The target is the head-tail connector protein of Clostridium paraputrificum.

Target sequence: MNIPKELIEEIKDYLNVYDEKDEVIENIILEAQIYIDTTVGEAYKNNEKKSRLAKVLLKKLCSDLYDNRSMNITSQVKRDTIAQTILDALSLESEGEYV

Starting minibinder: SKKKKEKKLNQKIIKLLVLAVVPMALPLYKEMKKDPDIEFDDVVDFAYDVAKNQYKKLKGKGASEDDLKKMFKELRKELKAAIEAANN

Predicted complex (target, then binder):
Amino acid sequence: MNIPKELIEEIKDYLNVYDEKDEVIENIILEAQIYIDTTVGEAYKNNEKKSRLAKVLLKKLCSDLYDNRSMNITSQVKRDTIAQTILDALSLESEGEYV
Amino acid sequence: SKKKKEKKLNQKIIKLLVLAVVPMALPLYKEMKKDPDIEFDDVVDFAYDVAKNQYKKLKGKGASEDDLKKMFKELRKELKAAIEAANN
């Protein structure tokens, strides 16, 4: 997937990190976009208003990923989806009960 | 009965999904207020896409249309309540 230069600059502006290397921002955008497409599905791309909402989510994710990168926890970039979190919660309840 | 236990589990999953999606949707609604073309129902529809996609991952082929309709109604109700609470 090729990330447009315009999007890289938009994210740099949102994060206020104008001096950052394009490659760093591009990698963060790619990771965030994959997460969105996995979590939301891809149908939003066919709807202009949903695409605008997805971009808001993208910017928030990029901010989180960039902050976490600065705090050293790249191995913690664990992609716990909402579904996986729910499965984990249900599994803990089942362990409290007989099989 | 097994059928009754399965329905309770589905309802619990739906409630957990709704509760997980609402906090994600609130910041989107907040940004939407800056855009006059985006309405509450647009945010609900987006949040529903998330919940539906996640529910289908949990249930696989077992995701029924009735479950999806119930989830949509519950999500809309809970998101509206959360927005009203946040405005206070």

Every structure here is predicted, and every binding outcome is computed from those structures rather than measured.

## Mutant 1

The binder's mutations are lysine 12 to methionine, asparagine 53 to arginine and lysine 57 to asparagine. The predicted verdict: strongly destabilizing for binding. In the starting design, our first baseline, Lys12 forms a salt bridge with target Glu93, while Asn53 and Lys57 hydrogen-bond to the target backbone around Thr38. Disturbing these polar links may explain the drop, but the mutant cannot be placed reliably.

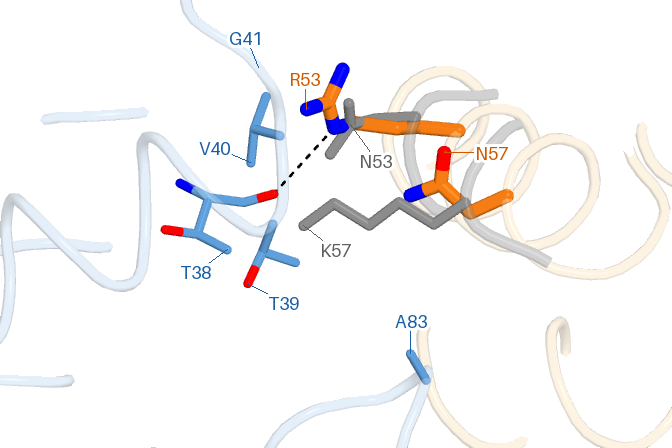
Asparagine 53 to arginine and lysine 57 to asparagine near target Thr38 and Thr39, with old side chains gray, new ones orange and target residues blue. The close-ups each come from a single predicted structure, whose polar contacts are dashed; the text follows the consensus of the predictions, so the two can differ.

## Mutant 2

Carrying leucine 28 to phenylalanine, aspartate 35 to asparagine and aspartate 37 to lysine, the binder is predicted to attach far less firmly. Baseline Leu28 rests against target Val56 and Leu57, Asp35 pairs with target Arg52, and Asp37 makes a backbone hydrogen bond to target Lys49. The new pose is uncertain, though a more positive loop plausibly suits these basic neighbors poorly.

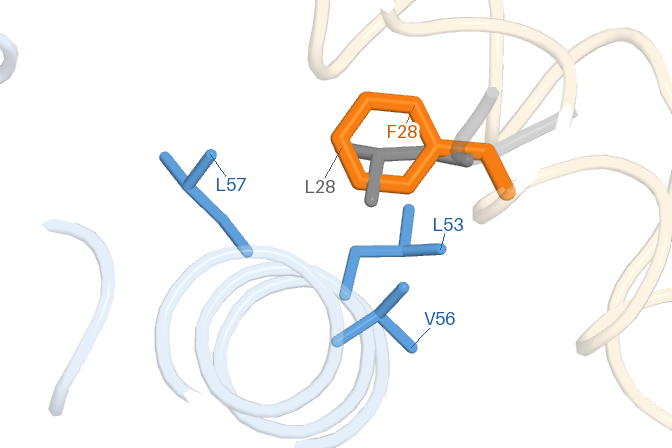
Leucine 28 to phenylalanine beside target Leu53, Val56 and Leu57.

## Mutant 3

With leucine 28 to isoleucine, aspartate 45 to alanine and leucine 58 to isoleucine, binding is expected to increase greatly. Ile28 keeps target Val56 and Leu57 and adds Leu53, Ile58 retains target Ala83, Ile86 and Leu87, and position 45 still only grazes target Lys50. Binder Gln54 gains a hydrogen bond to the target's Thr38 backbone as Lys57 loses one. Isoleucine's branching may seat the helices better, but no mutation is isolated. All three enter the baseline.

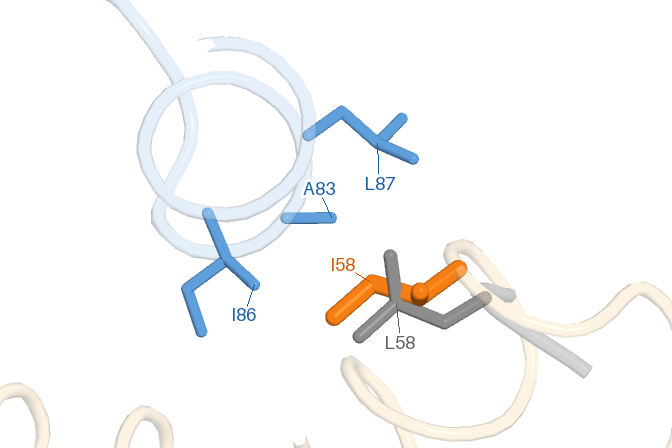
Leucine 58 to isoleucine beside target Ala83, Ile86 and Leu87.

## Mutant 4

Glutamate 39 to threonine with valine 43 to leucine is modelled as affinity-preserving. Position 39 has no lasting contact either way. Leu43, although larger, only brushes target Leu53, against which binder Ile38 now packs, perhaps compensating. The baseline stays.

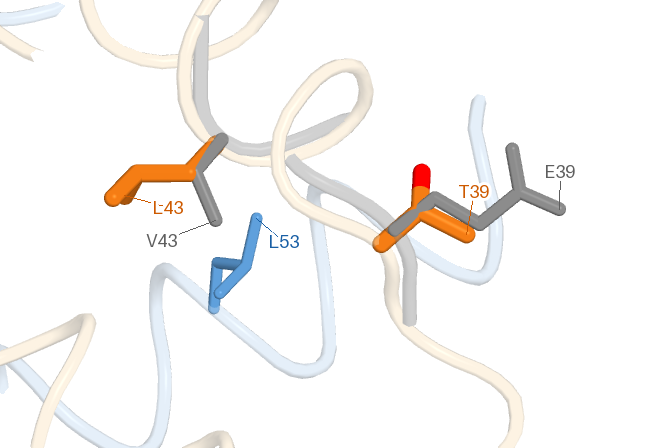
Valine 43 to leucine and glutamate 39 to threonine, with target Leu53.

## Mutant 5

After methionine 24 to tryptophan, isoleucine 28 to leucine and glutamate 31 to lysine, predicted affinity is maintained. Trp24 adds a hydrogen bond to target Tyr35 and packing against Ile82, and Lys31 reaches target Lys60. However, Leu28 loses target Leu57, and binder Ile38 leaves target Arg52. Gains and losses may cancel, and nothing is kept.

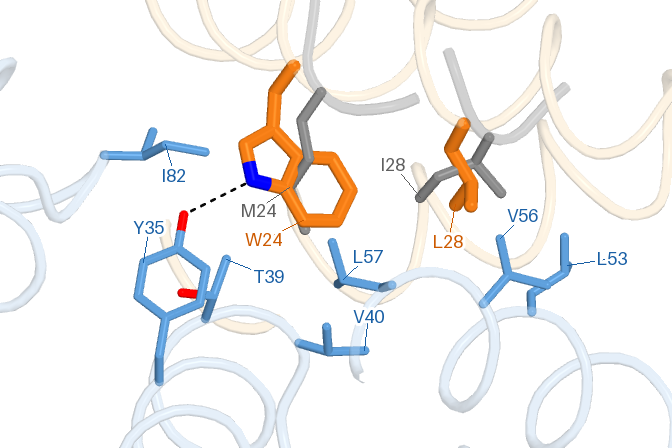
Methionine 24 to tryptophan and isoleucine 28 to leucine among target Tyr35, Leu57 and Ile82.

## Mutant 6

The mutations are leucine 9 to methionine and valine 50 to leucine. The computed verdict: strongly destabilizing for binding. Met9 still meets target Leu90, and Leu50 touches target Thr39 as well as Val40. Yet binder Gln54 loses its bond to target Thr38, and Ile38 loses target Arg52. The longer leucine may crowd this region, though Met9 could also be responsible.

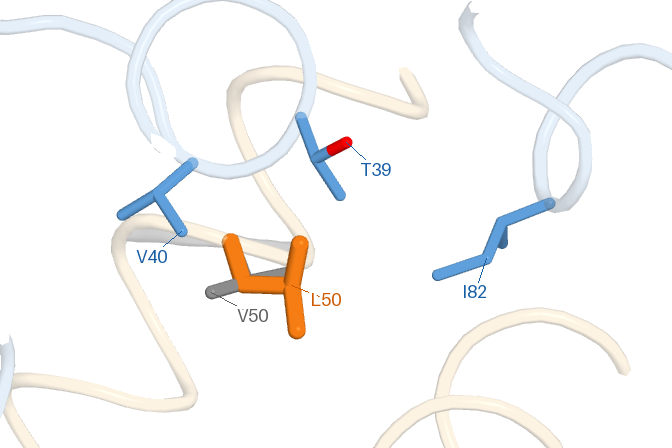
Valine 50 to leucine near target Thr39, Val40 and Ile82.

## Mutant 7

Carrying glutamate 31 to aspartate and methionine 32 to valine, the binder is predicted to hold more firmly. Asp31 keeps target Val56 and gains a salt bridge with Lys60, suggesting that the shorter acid places its charge better. Val32 gives up target Val56 but keeps Leu53, which binder Ile38 now also contacts. Either mutation could contribute, and both join the baseline.

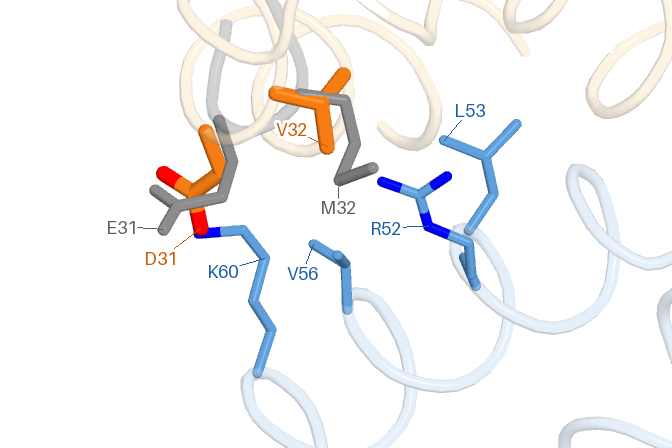
Glutamate 31 to aspartate and methionine 32 to valine beside target Leu53, Val56 and Lys60.

## Mutant 8

With alanine 25 to isoleucine and lysine 73 to methionine, binding is expected to stay level. Neither position steadily touches the target before or after, so the added hydrophobicity presumably finds no partner there. The baseline stands.

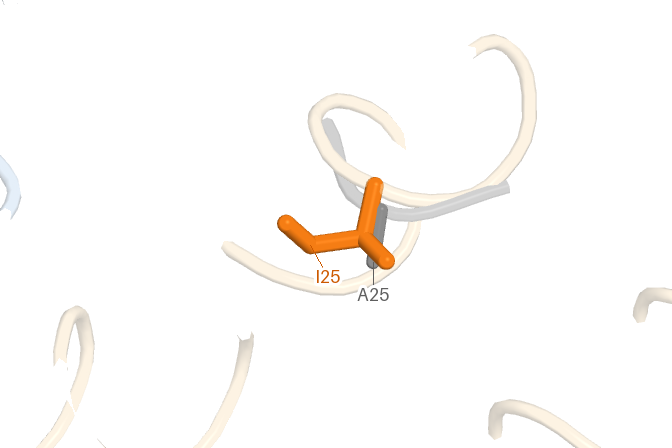
Alanine 25 to isoleucine, with no target residue close enough to draw.

## Mutant 9

The combination of lysine 15 to arginine, alanine 20 to phenylalanine and aspartate 37 to glutamate is modelled as affinity-preserving. Position 15 stays out of contact. Where Ala20 grazes target Ile82, Phe20 covers Ile82, Thr85 and Ile86, and the longer Glu37 adds a salt bridge to target Arg52. The contacts do not explain the lack of benefit. The baseline is unchanged.

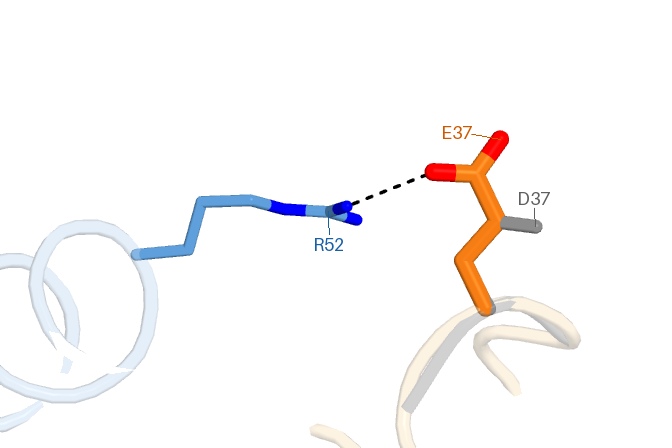
Aspartate 37 to glutamate beside target Arg52.

## Mutant 10

After lysine 12 to tyrosine, aspartate 31 to valine and isoleucine 58 to tryptophan, predicted affinity falls sharply. The salt bridges to target Glu93 and Lys60 vanish. Trp58 leaves target Ala83, Ile86 and Leu87 for Leu90, suggesting that its ring is too bulky for isoleucine's place. Charge and size effects cannot be separated here.

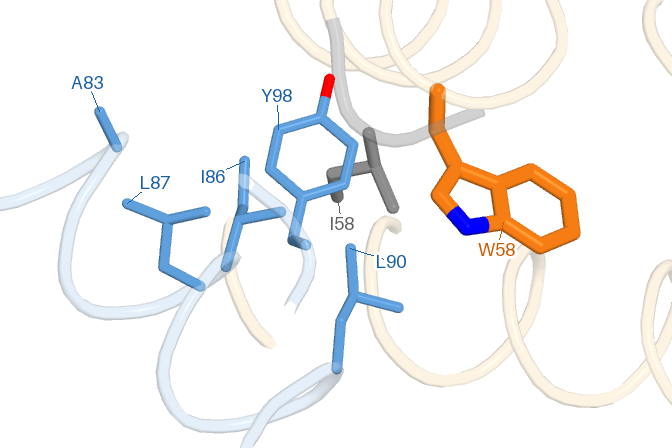
Isoleucine 58 to tryptophan among target Ala83, Ile86, Leu87 and Leu90.

## Mutant 11

The mutations are lysine 3 to glutamate, alanine 20 to phenylalanine and aspartate 37 to glutamate. The predicted verdict: neutral for binding. Phe20 and Glu37 repeat their added contacts, while the charge reversal at position 3 lies outside the interface. None is kept.

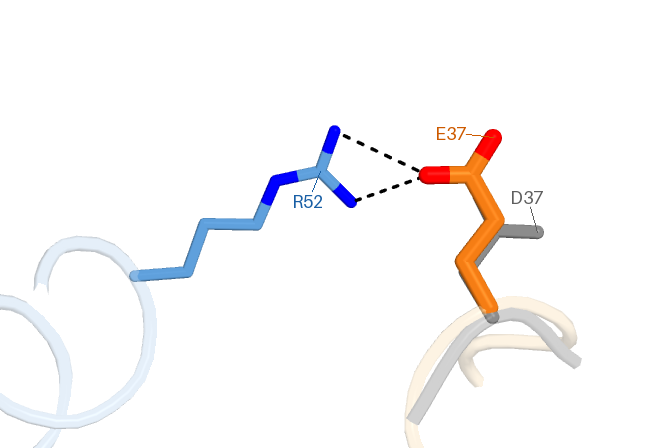
Aspartate 37 to glutamate, with target Arg52.

## Mutant 12

Carrying lysine 8 to alanine and aspartate 37 to glutamate, the binder is predicted to attach about as firmly. Position 8 has no steady partner, and Glu37 again pairs with target Arg52. Binder Asp35 already bridges that arginine, so a second acid may be redundant. The baseline holds.

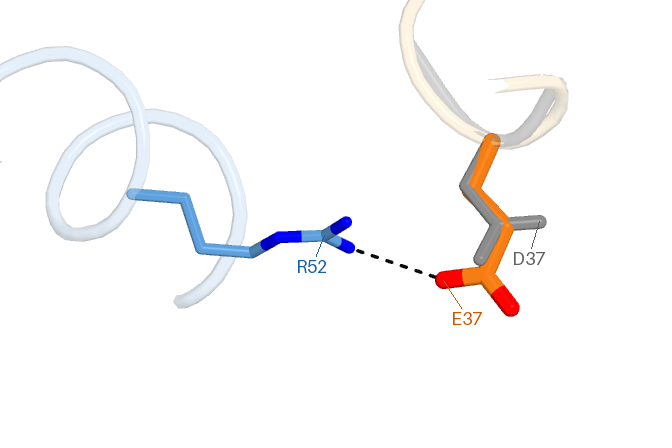
Aspartate 37 to glutamate near target Arg52.

## Mutant 13

With methionine 24 to valine and phenylalanine 46 to aspartate, binding is expected to decrease greatly. Baseline Met24 touches target Thr39 and Leu57, and Phe46 nestles among target Val40, Lys50, Leu53, Ala54 and Leu57. No dependable pose emerges. Burying a charge in this largely hydrophobic patch is probably costly, and shortening residue 24 may add to the loss.

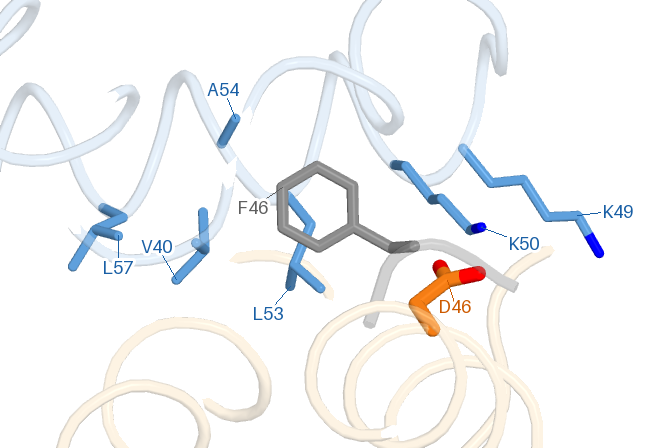
Phenylalanine 46 to aspartate among target Val40, Leu53, Ala54 and Leu57.

## Mutant 14

The set of aspartate 31 to lysine, aspartate 42 to glutamate and glutamine 54 to glutamate is modelled as strongly affinity-lowering. Baseline Asp31 and Asp42 pair with target Lys60 and Lys49, and Gln54 hydrogen-bonds to the target backbone at Thr38, Thr39, Ile82 and Ala83. Glutamate lacks glutamine's hydrogen-bond donor, and Lys31 cannot pair with another lysine. Both could matter, but the mutant's placement is unreliable.

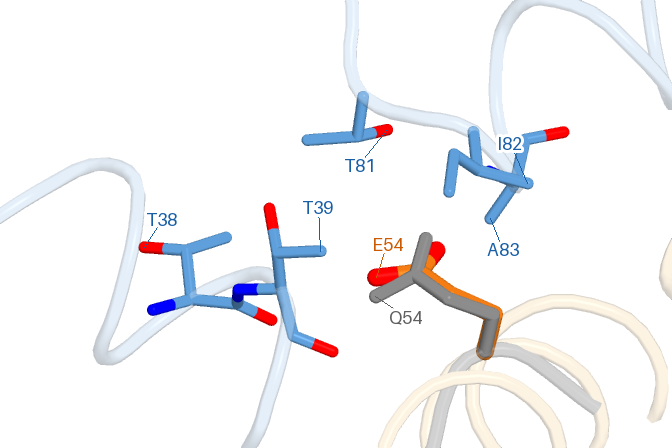
Glutamine 54 to glutamate, laid onto the baseline pose, near target Thr38, Thr39, Ile82 and Ala83.

## Mutant 15

After phenylalanine 46 to leucine and glutamine 54 to lysine, predicted affinity drops steeply. Leucine may underfill the hydrophobic site around target Leu53, and lysine probably cannot reproduce the amide's bonds to the target backbone. The new contacts are uncertain, and neither mutation can be blamed alone.

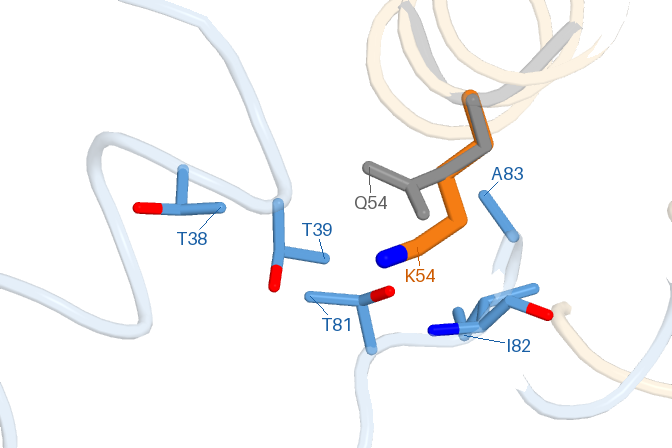
Glutamine 54 to lysine, laid onto the baseline pose, near target Thr38, Thr39, Ile82 and Ala83.

## Mutant 16

The mutations are alanine 20 to phenylalanine and alanine 25 to isoleucine. The computed verdict: neutral for binding. Phe20 again covers target Ile82, Thr85 and Ile86, while Ile25 finds no partner. Extra packing here seems dispensable, and neither mutation is kept.

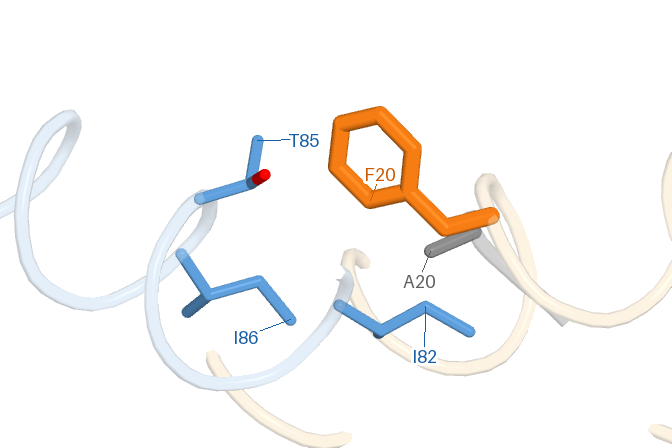
Alanine 20 to phenylalanine beside target Ile82, Thr85 and Ile86.

## What the target wants

The best design is mutant 7, predicted to bind far better than the start. It carries Ile28, Asp31, Val32, Ala45 and Ile58.

Final sequence: SKKKKEKKLNQKIIKLLVLAVVPMALPIYKDVKKDPDIEFDDVVAFAYDVAKNQYKKIKGKGASEDDLKKMFKELRKELKAAIEAANN

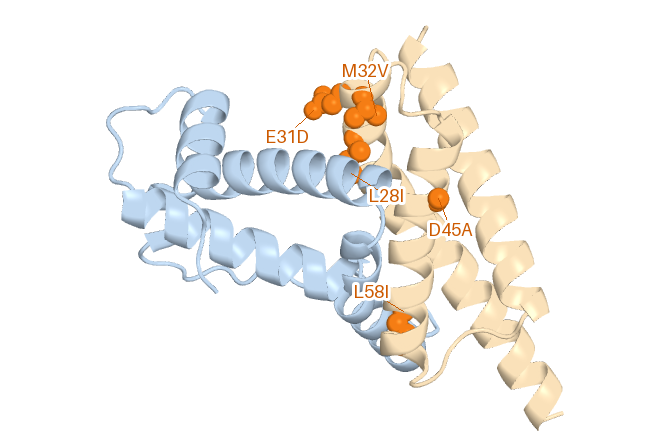
The final complex, with the target pale blue, the binder pale orange and side chains that differ from the start as orange spheres.

The predictions favor fitted hydrophobic side chains on two target patches. Binder Met24, Ile28, Val32 and the aromatic Phe46 cover the surface around target Leu53 and Leu57, while binder Leu9, Leu16 and Ile58 cover that around target Ile86 and Leu90. Between them, the neutral amides of binder Asn53 and Gln54 bond to the target backbone. At the rim, binder aspartates 31, 35, 42 and 49 pair with target Lys60, Arg52, Lys49 and Lys50 respectively, and binder Lys12 pairs with target Glu93.

The predictions disfavor mutants that replace Phe46 or those amides, strip the rim's salt bridges, or add bulk at binder positions 28, 50 or 58, although each warning rests on combined mutations. Extra contacts from binder positions 20 and 37 bring no predicted gain.